# Editing a nanobody against a type III secretion chaperone

The target was a type III secretion system chaperone from Aquibium: MSNAHHLFSILAEAAGDRSLSLGRDGQASIPIGRDLTVHVTQVDDRALELSVRIPQLDRPDRAAMIEILEVNAAASPREAGSLALDGHEVIYRERWIAGDMRPDVAGRRYDALMALARRWRGGGAADLLERARRRREADARPPAWSEEPPLDEDGEPVNAEPVMIRI

The starting binder was a 116-residue nanobody (VHH): EVQLVESGGGLVQAGGSLRLFCAASGFTLKGLNVAWLRQAPGKRREWVALISKEYGDLYADSVKDRFTISRDNAKNTVSLQMNSLKPEDTAIYFCARYFILAGFLWGQGTQVTVSS

The predicted pose of the binder on its target:
Amino acid sequence: MSNAHHLFSILAEAAGDRSLSLGRDGQASIPIGRDLTVHVTQVDDRALELSVRIPQLDRPDRAAMIEILEVNAAASPREAGSLALDGHEVIYRERWIAGDMRPDVAGRRYDALMALARRWRGGGAADLLERARRRREADARPPAWSEEPPLDEDGEPVNAEPVMIRI
Amino acid sequence: EVQLVESGGGLVQAGGSLRLFCAASGFTLKGLNVAWLRQAPGKRREWVALISKEYGDLYADSVKDRFTISRDNAKNTVSLQMNSLKPEDTAIYFCARYFILAGFLWGQGTQVTVSS
Repeated sequence: MSNAHHLFSILAEAAGDRSLSLGRDGQASIPIGRDLTVHVTQVDDRALELSVRIPQLDRPDRAAMIEILEVNAAASPREAGSLALDGHEVIYRERWIAGDMRPDVAGRRYDALMALARRWRGGGAADLLERARRRREADARPPAWSEEPPLDEDGEPVNAEPVMIRI
Repeated sequence: EVQLVESGGGLVQAGGSLRLFCAASGFTLKGLNVAWLRQAPGKRREWVALISKEYGDLYADSVKDRFTISRDNAKNTVSLQMNSLKPEDTAIYFCARYFILAGFLWGQGTQVTVSS
């Protein structure tokens, strides 16, 4: 009888399977083809959270985490979701609110979620990891000052290390 | 009630400094990931800094070496020291508990205006 259960029925119709139901624990899984699962969690009596795992991004290192932050910050106002870290797992998630999801809107939002999820699991994850790789390589380069020591007024290097040799 | 409240915004000259504060009530910030984000009129929201146990302190490229995020567990606050401010830094600044979507874990924002 909750608004979230009614919202789930709208989602089930958008997914093309009216037999889907939200479990007693407020959870469901919607398999999409062979390689994708939409996880649904009831977050309160008016809202569902839909998420898709992006396992290529799991256990992000520092550089990948920065790229995830950049993606989330750059997200269009029209995008309904964002990347999130659940423990060490990366998910793409969005929230559906009762009252916002008429059936025609829900159908379009579901199709957009499917397209986004496939893009992330394919080229999107690869592109993010490539940007993270470039960031790691740039961070590994020594600072310019370490290769060209600063010069004093006479053009002599500052902080040459003869002090340690003298001792 | 669980809240995040930003403060410390204002008008500052280019090249100046400003310190923002994010205070939590109803829960403890210690050990949590806390981010600063900003949004200028007509522009996309952008992340600014993240204080994190797992990843350390992270900064957007546009503010790296100018901004410093820090945590004060005794005061239950996170702060953002902003140095060498530029007109491009003009925005509403928000603090948020990162990686948890929910409106009530975002603050109301504090305006920072940098005049040339």

Residues are numbered sequentially along each chain, without an antibody numbering scheme. The site centred on a target helix bearing Arg62, Met65, Ile66, Leu69, Glu70 and Asn72, with Leu85 and Arg93 on nearby strands. The binder initially met this helix with framework Trp47, CDR2 residues Leu50, Tyr55 and Leu58, and CDR3 Tyr98, while its Asp61 formed a salt bridge with target Arg135.

All structures and effects on binding described here were computed, not measured. Each trial was made on, and compared with, the best design so far, called the template.

## Trial 1: Y55F

The Y55F variant was predicted to bind the target about as well as the template, which was kept. In CDR2, Tyr55 had hydrogen-bonded to the backbone of target Pro60. Phenylalanine lost that bond but still lay against target Pro60, Asp61 and Met65, reached Leu85 and kept a backbone hydrogen bond to Arg62. The hydroxyl therefore seemed dispensable.

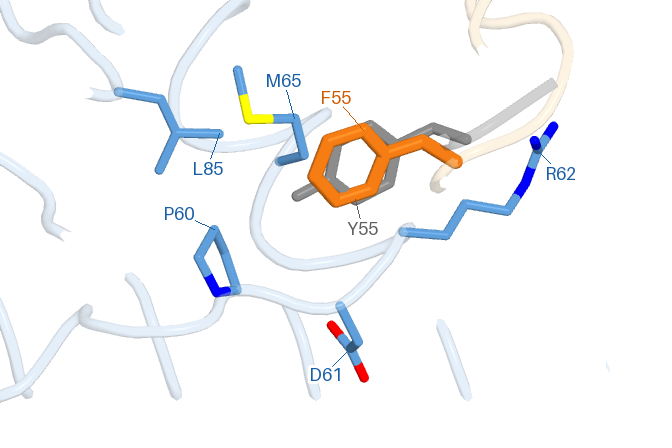
Y55F near target Pro60, Asp61, Arg62, Met65 and Leu85, with the old side chain gray, the new one orange and target residues blue. The close-ups each come from a single predicted structure, whose polar contacts are dashed; the description keeps to bonds found in a majority of the models.

## Trial 2: D57W

With D57W, the binder was modelled to bind about as tightly as the template, and the edit was dropped. CDR2 position 57 kept its backbone hydrogen bond to target Arg62. In an altered pose, the indole also met target Pro149, Pro150, Val158 and Asn159, hydrogen-bonding to the last. This acidic, proline-rich stretch may be too flexible to reward extra contact.

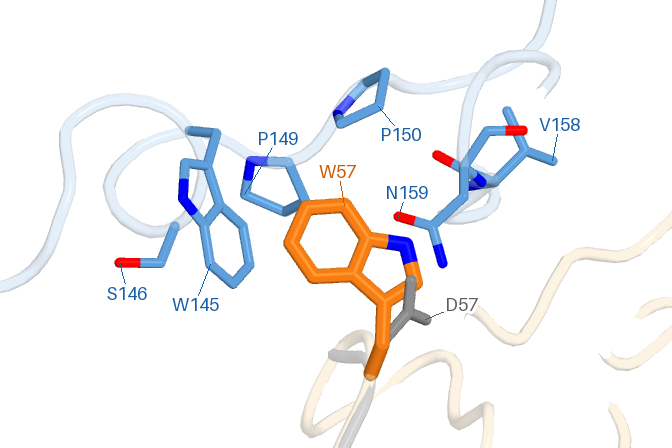
D57W near target Pro149, Pro150, Val158 and Asn159, with the old binder laid onto the new pose.

## Trial 3: I100G

Predicted binding under I100G was improved, and this variant became the template. Ile100, in CDR3, had made no lasting contact, whereas glycine formed a backbone hydrogen bond to target Arg93. Binder Phe99 also gained contact with target Ile68, and binder Glu54 a hydrogen bond to target His88. Removing a branched side chain probably let the loop settle closer.

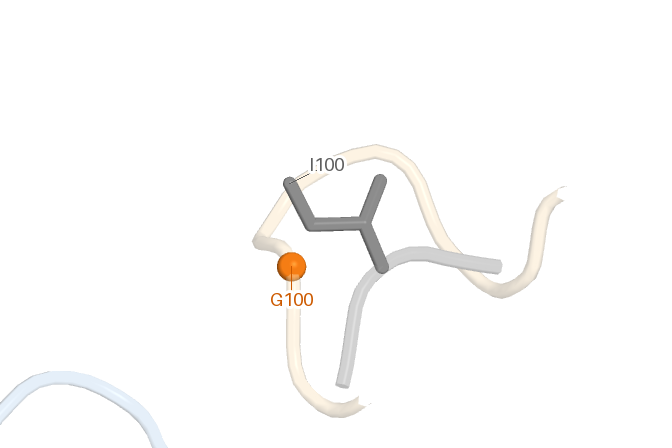
I100G, with no target residue close enough to be drawn.

## Trial 4: D57N, L101D and G103T

The variant carrying D57N, L101D and G103T was expected to bind about as well as the template and was not adopted. CDR2 position 57 only grazed target Arg62, before and after. In CDR3, position 101 traded contact with target Asp86 for a backbone hydrogen bond to Arg93, while position 103 stayed marginal. Binder Leu37 lost target Ala73, and the bond from binder Glu54 to target His88 disappeared. Gains and losses may have cancelled.

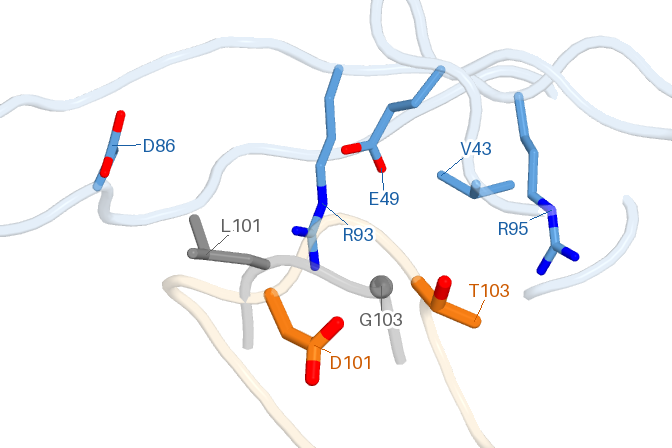
L101D and G103T near target Glu49, Asp86, Arg93 and Arg95.

## Trial 5: F99D

The F99D variant was predicted to bind more tightly than the template and replaced it. In CDR3, Phe99 had covered target Met65, Ile68, Leu69, Ala84 and Leu85. Aspartate instead formed a salt bridge with target Arg93. As the binder repositioned, its Leu101 took over contact with Met65 and Ile68, and its Lys64 paired with target Asp139, although hydrogen bonds to target Pro60, Glu70 and His88 were lost. The loop apparently gained a charge pair while keeping the hydrophobic patch covered.

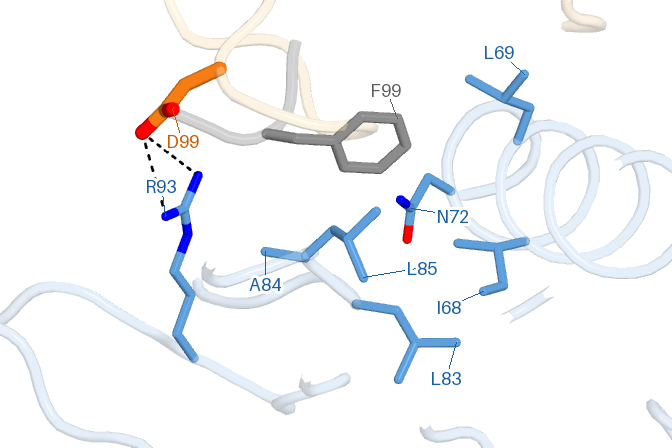
F99D near target Ile68, Leu69, Ala84, Leu85 and Arg93.

## Trial 6: G103F

Modelled binding under G103F was impaired, so the template stayed. Neither glycine nor phenylalanine at this CDR3 position held a contact with the target. The binder moved, and its Tyr55 gained contacts around target Pro60 to Arg62, but its Trp47 lost target Ile66, and its Leu50 and Tyr98 lost Leu69. The loosened hold on the helix may explain the result.

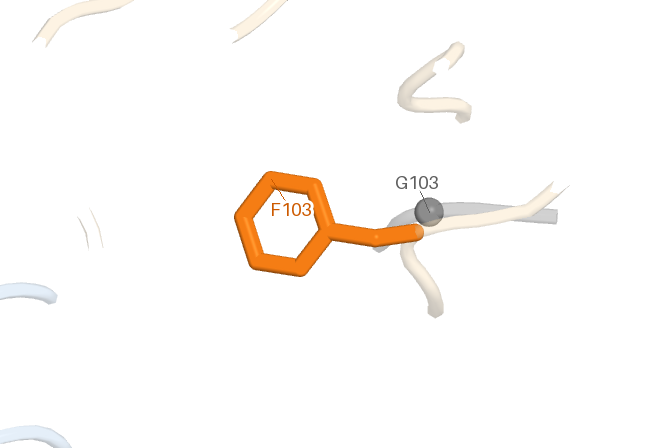
G103F, with the old binder laid onto the new pose and no target residue close enough to be drawn.

## Trial 7: Y98N

The Y98N variant was predicted to bind far worse and was discarded. Tyr98, in CDR3, had rested against target Leu69, whereas asparagine only brushed Leu85. In the changed pose, binder Asp99 lost its salt bridge to target Arg93, and binder Leu101 left target Ile68 and Leu69. A small polar residue here seemed to unsettle the loop's whole arrangement.

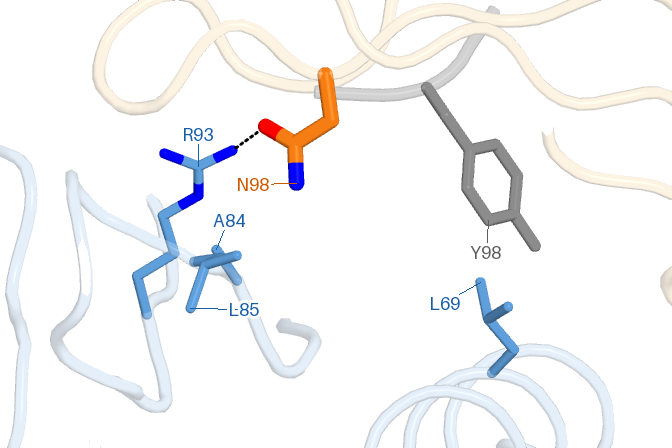
Y98N near target Leu69, Ala84, Leu85 and Arg93.

## Trial 8: D57Y

With D57Y, the binder was expected to bind less tightly than the template, which was retained. Asp57 had hardly reached target Arg62. Tyrosine made a backbone hydrogen bond to it, met target Glu148, Pro149 and Leu151, and hydrogen-bonded to the Pro149 backbone. The binder reoriented, bringing its Lys30 and Lys53 against the same acidic stretch. As with tryptophan, more contact there brought no benefit.

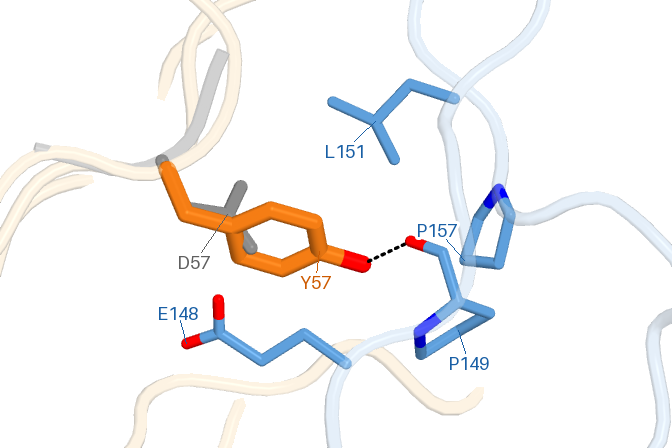
D57Y near target Glu148, Pro149, Leu151 and Pro157, with the old binder laid onto the new pose.

## Trial 9: D57S

Computed binding under D57S was impaired, and the edit was set aside. Serine also formed the backbone hydrogen bond to target Arg62, but in a displaced pose, binder Trp47, Leu50 and Tyr55 lost target Ile66, Leu69 and Leu85, respectively. New contacts elsewhere apparently did not compensate. Side-chain size does not explain why serine and tyrosine did worse here while tryptophan was tolerated.

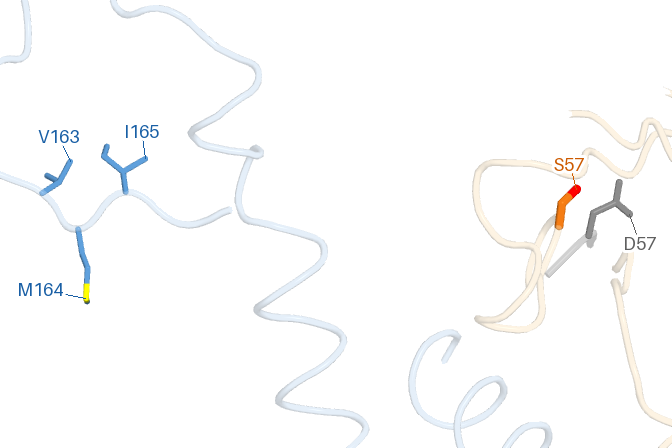
D57S near target Val163, Met164 and Ile165.

## Trial 10: K30S, G56D and G103F

The variant combining K30S, G56D and G103F was predicted to bind better and became the template. Positions 30 in CDR1 and 56 in CDR2 had no persistent contacts before or after. This time, in a new pose, Phe103 lay against target Leu69, Asn72 and Ala73, a largely nonpolar surface suited to a ring. Binder Gly100 also formed a backbone-to-backbone hydrogen bond with target Leu85, while binder Tyr55 and Leu58 lost contacts. Since G103F alone had been unfavorable, its effect seemed to depend on context, and no single edit can take the credit.

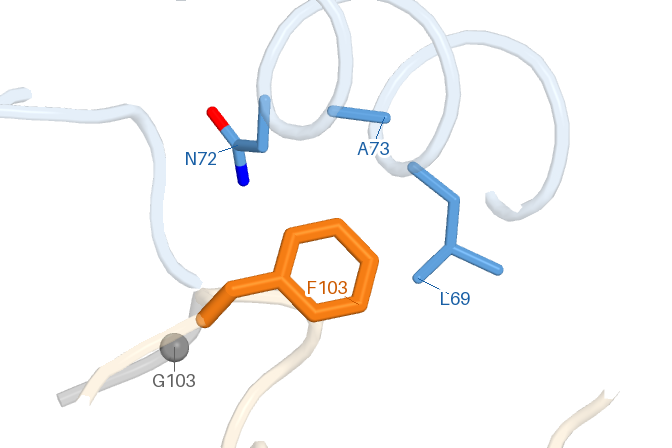
G103F near target Leu69, Asn72 and Ala73.

## Trial 11: L58D, D99A and L101M

Together, L58D, D99A and L101M were modelled to bind less tightly than the template and were not carried forward. The binder moved, and Asp58 in CDR2 turned a glancing contact with target Arg62 into a salt bridge. In CDR3, Ala99 gave up aspartate's faint contact with target Arg93. Met101 kept leucine's contacts with target Met65, Ile68 and Leu69 and its backbone bond to Asn72, but lost Leu85. The new salt bridge apparently could not offset the other changes, whose separate effects are unknown.

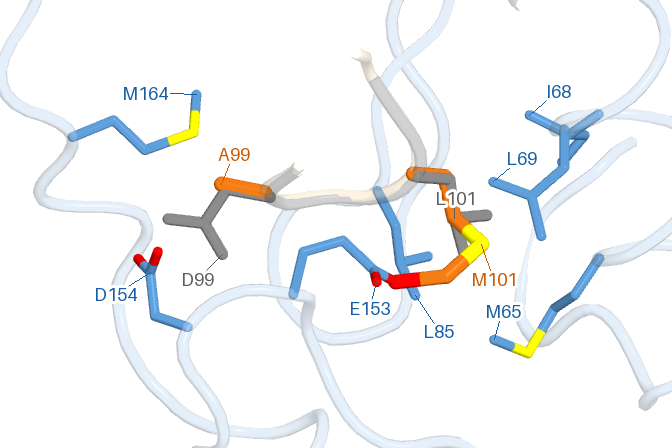
L101M and D99A near target Met65, Ile68, Leu69, Leu85 and Met164, with the old binder laid onto the new pose.

## Trial 12: N33D

Predicted binding under N33D was severely impaired, and the template stood. Asn33, in CDR1, had no stable contact with the target, yet the aspartate variant could not be placed on the target reliably. The contacts do not explain this, though the added charge may have disturbed the binder's own loops.

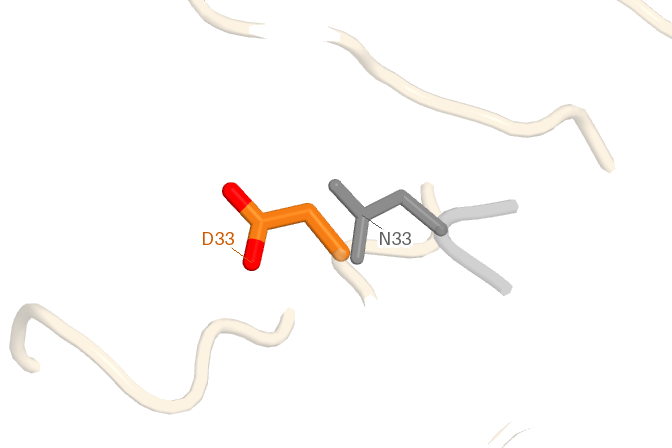
N33D, with no target residue close enough to be drawn.

## Trial 13: V34I, Y98V and F104E

The variant with V34I, Y98V and F104E was predicted to bind better and became the template. Neither position 34 in CDR1 nor positions 98 and 104 in CDR3 held the target, before or after. Elsewhere, binder Asp99 regained its salt bridge to target Arg93, Tyr55 returned to target Met65, and Leu58 to target Arg62. An unfavorable approach of binder Asp61 to target Asp139 disappeared, as did contacts with target Glu70 and Ala74. The benefit was probably indirect and cannot be assigned to one edit. Unlike in trial 7, Tyr98 had already left target Leu69, which may have made it replaceable.

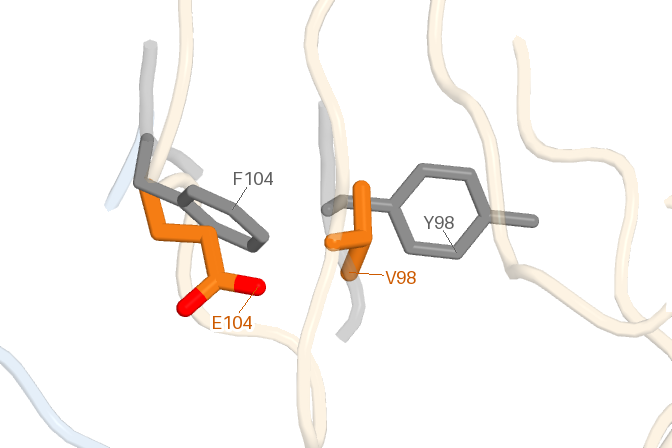
Y98V and F104E, with no target residue close enough to be drawn.

## Trial 14: L50V

The L50V variant was expected to bind about as tightly as the template, which remained in place. In CDR2, valine made firmer contact with target Leu69 than leucine had. Binder Trp47 gained target Glu70 and Ala73, and binder Glu104 formed a salt bridge with target Arg93. Either aliphatic side chain seemed adequate, and the additions brought no clear advantage.

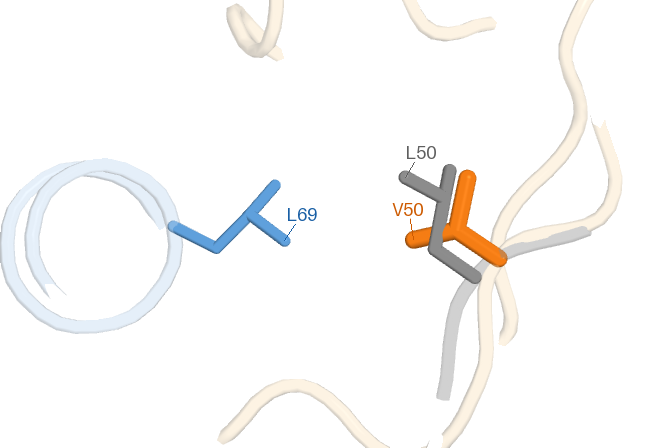
L50V beside target Leu69.

## Trial 15: G100I

Modelled binding under G100I was greatly impaired, and the edit was rejected. Isoleucine touched target Leu85 with its side chain, but glycine's backbone-to-backbone hydrogen bond to that residue vanished, as did binder Leu101's contact with it. Together with trial 3, this suggested that the loop needed glycine's small size or flexibility to approach the target's strands.

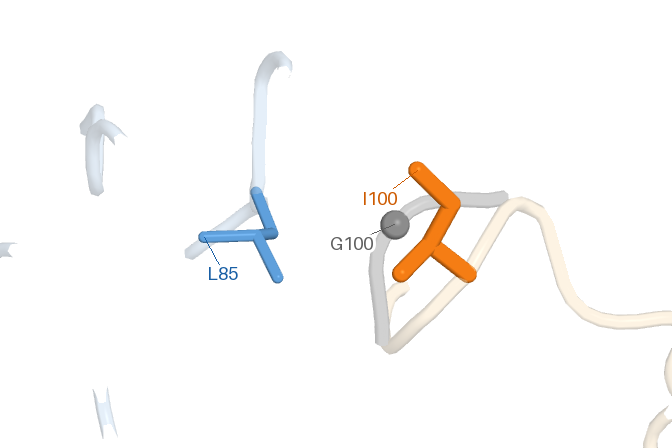
G100I beside target Leu85.

## What this target wants from a binder

The best design came from trial 13 and carried K30S, V34I, G56D, Y98V, F99D, I100G, G103F and F104E. It had a confidently modelled interface and was predicted to bind far better than the starting binder.

Its sequence was: EVQLVESGGGLVQAGGSLRLFCAASGFTLSGLNIAWLRQAPGKRREWVALISKEYDDLYADSVKDRFTISRDNAKNTVSLQMNSLKPEDTAIYFCARVDGLAFELWGQGTQVTVSS

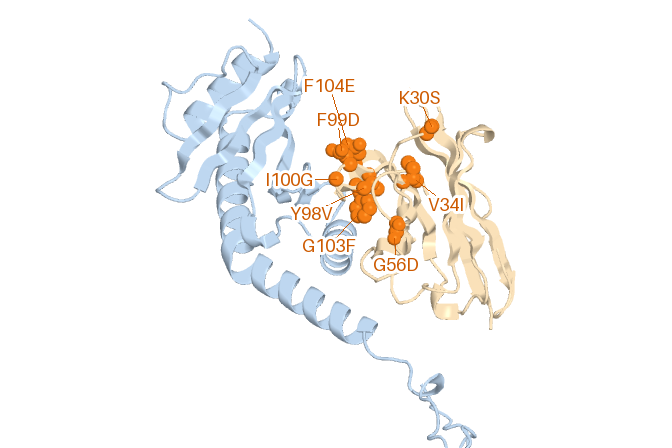
The final complex, with the target pale blue, the binder pale orange and side chains that differ from the start as orange spheres.

The predictions favored hydrophobic cover for the target helix. In CDR3, Leu101 met target Met65, Ile68, Leu69 and Leu85 and made a backbone hydrogen bond to Asn72, while Phe103, helpful only as part of a combination, covered Leu69, Asn72 and Ala73. Binder Leu37, Trp47, Tyr55 and Leu58 completed the surface, with phenylalanine tolerated at 55 and valine at 50 when tried.

At the polar edges, the predictions favored aspartate at binder position 99, facing target Arg93, and glycine at 100, bonding to the Leu85 backbone. Binder Asp61 paired with target Arg135, and binder Arg45 hydrogen-bonded to the target Ala73 backbone.

The predictions argued against isoleucine at binder position 100, aspartate at 33, serine or tyrosine at 57, and asparagine at 98 while that position supported the interface. Reaching for the target's acidic, proline-rich stretch brought no predicted gain.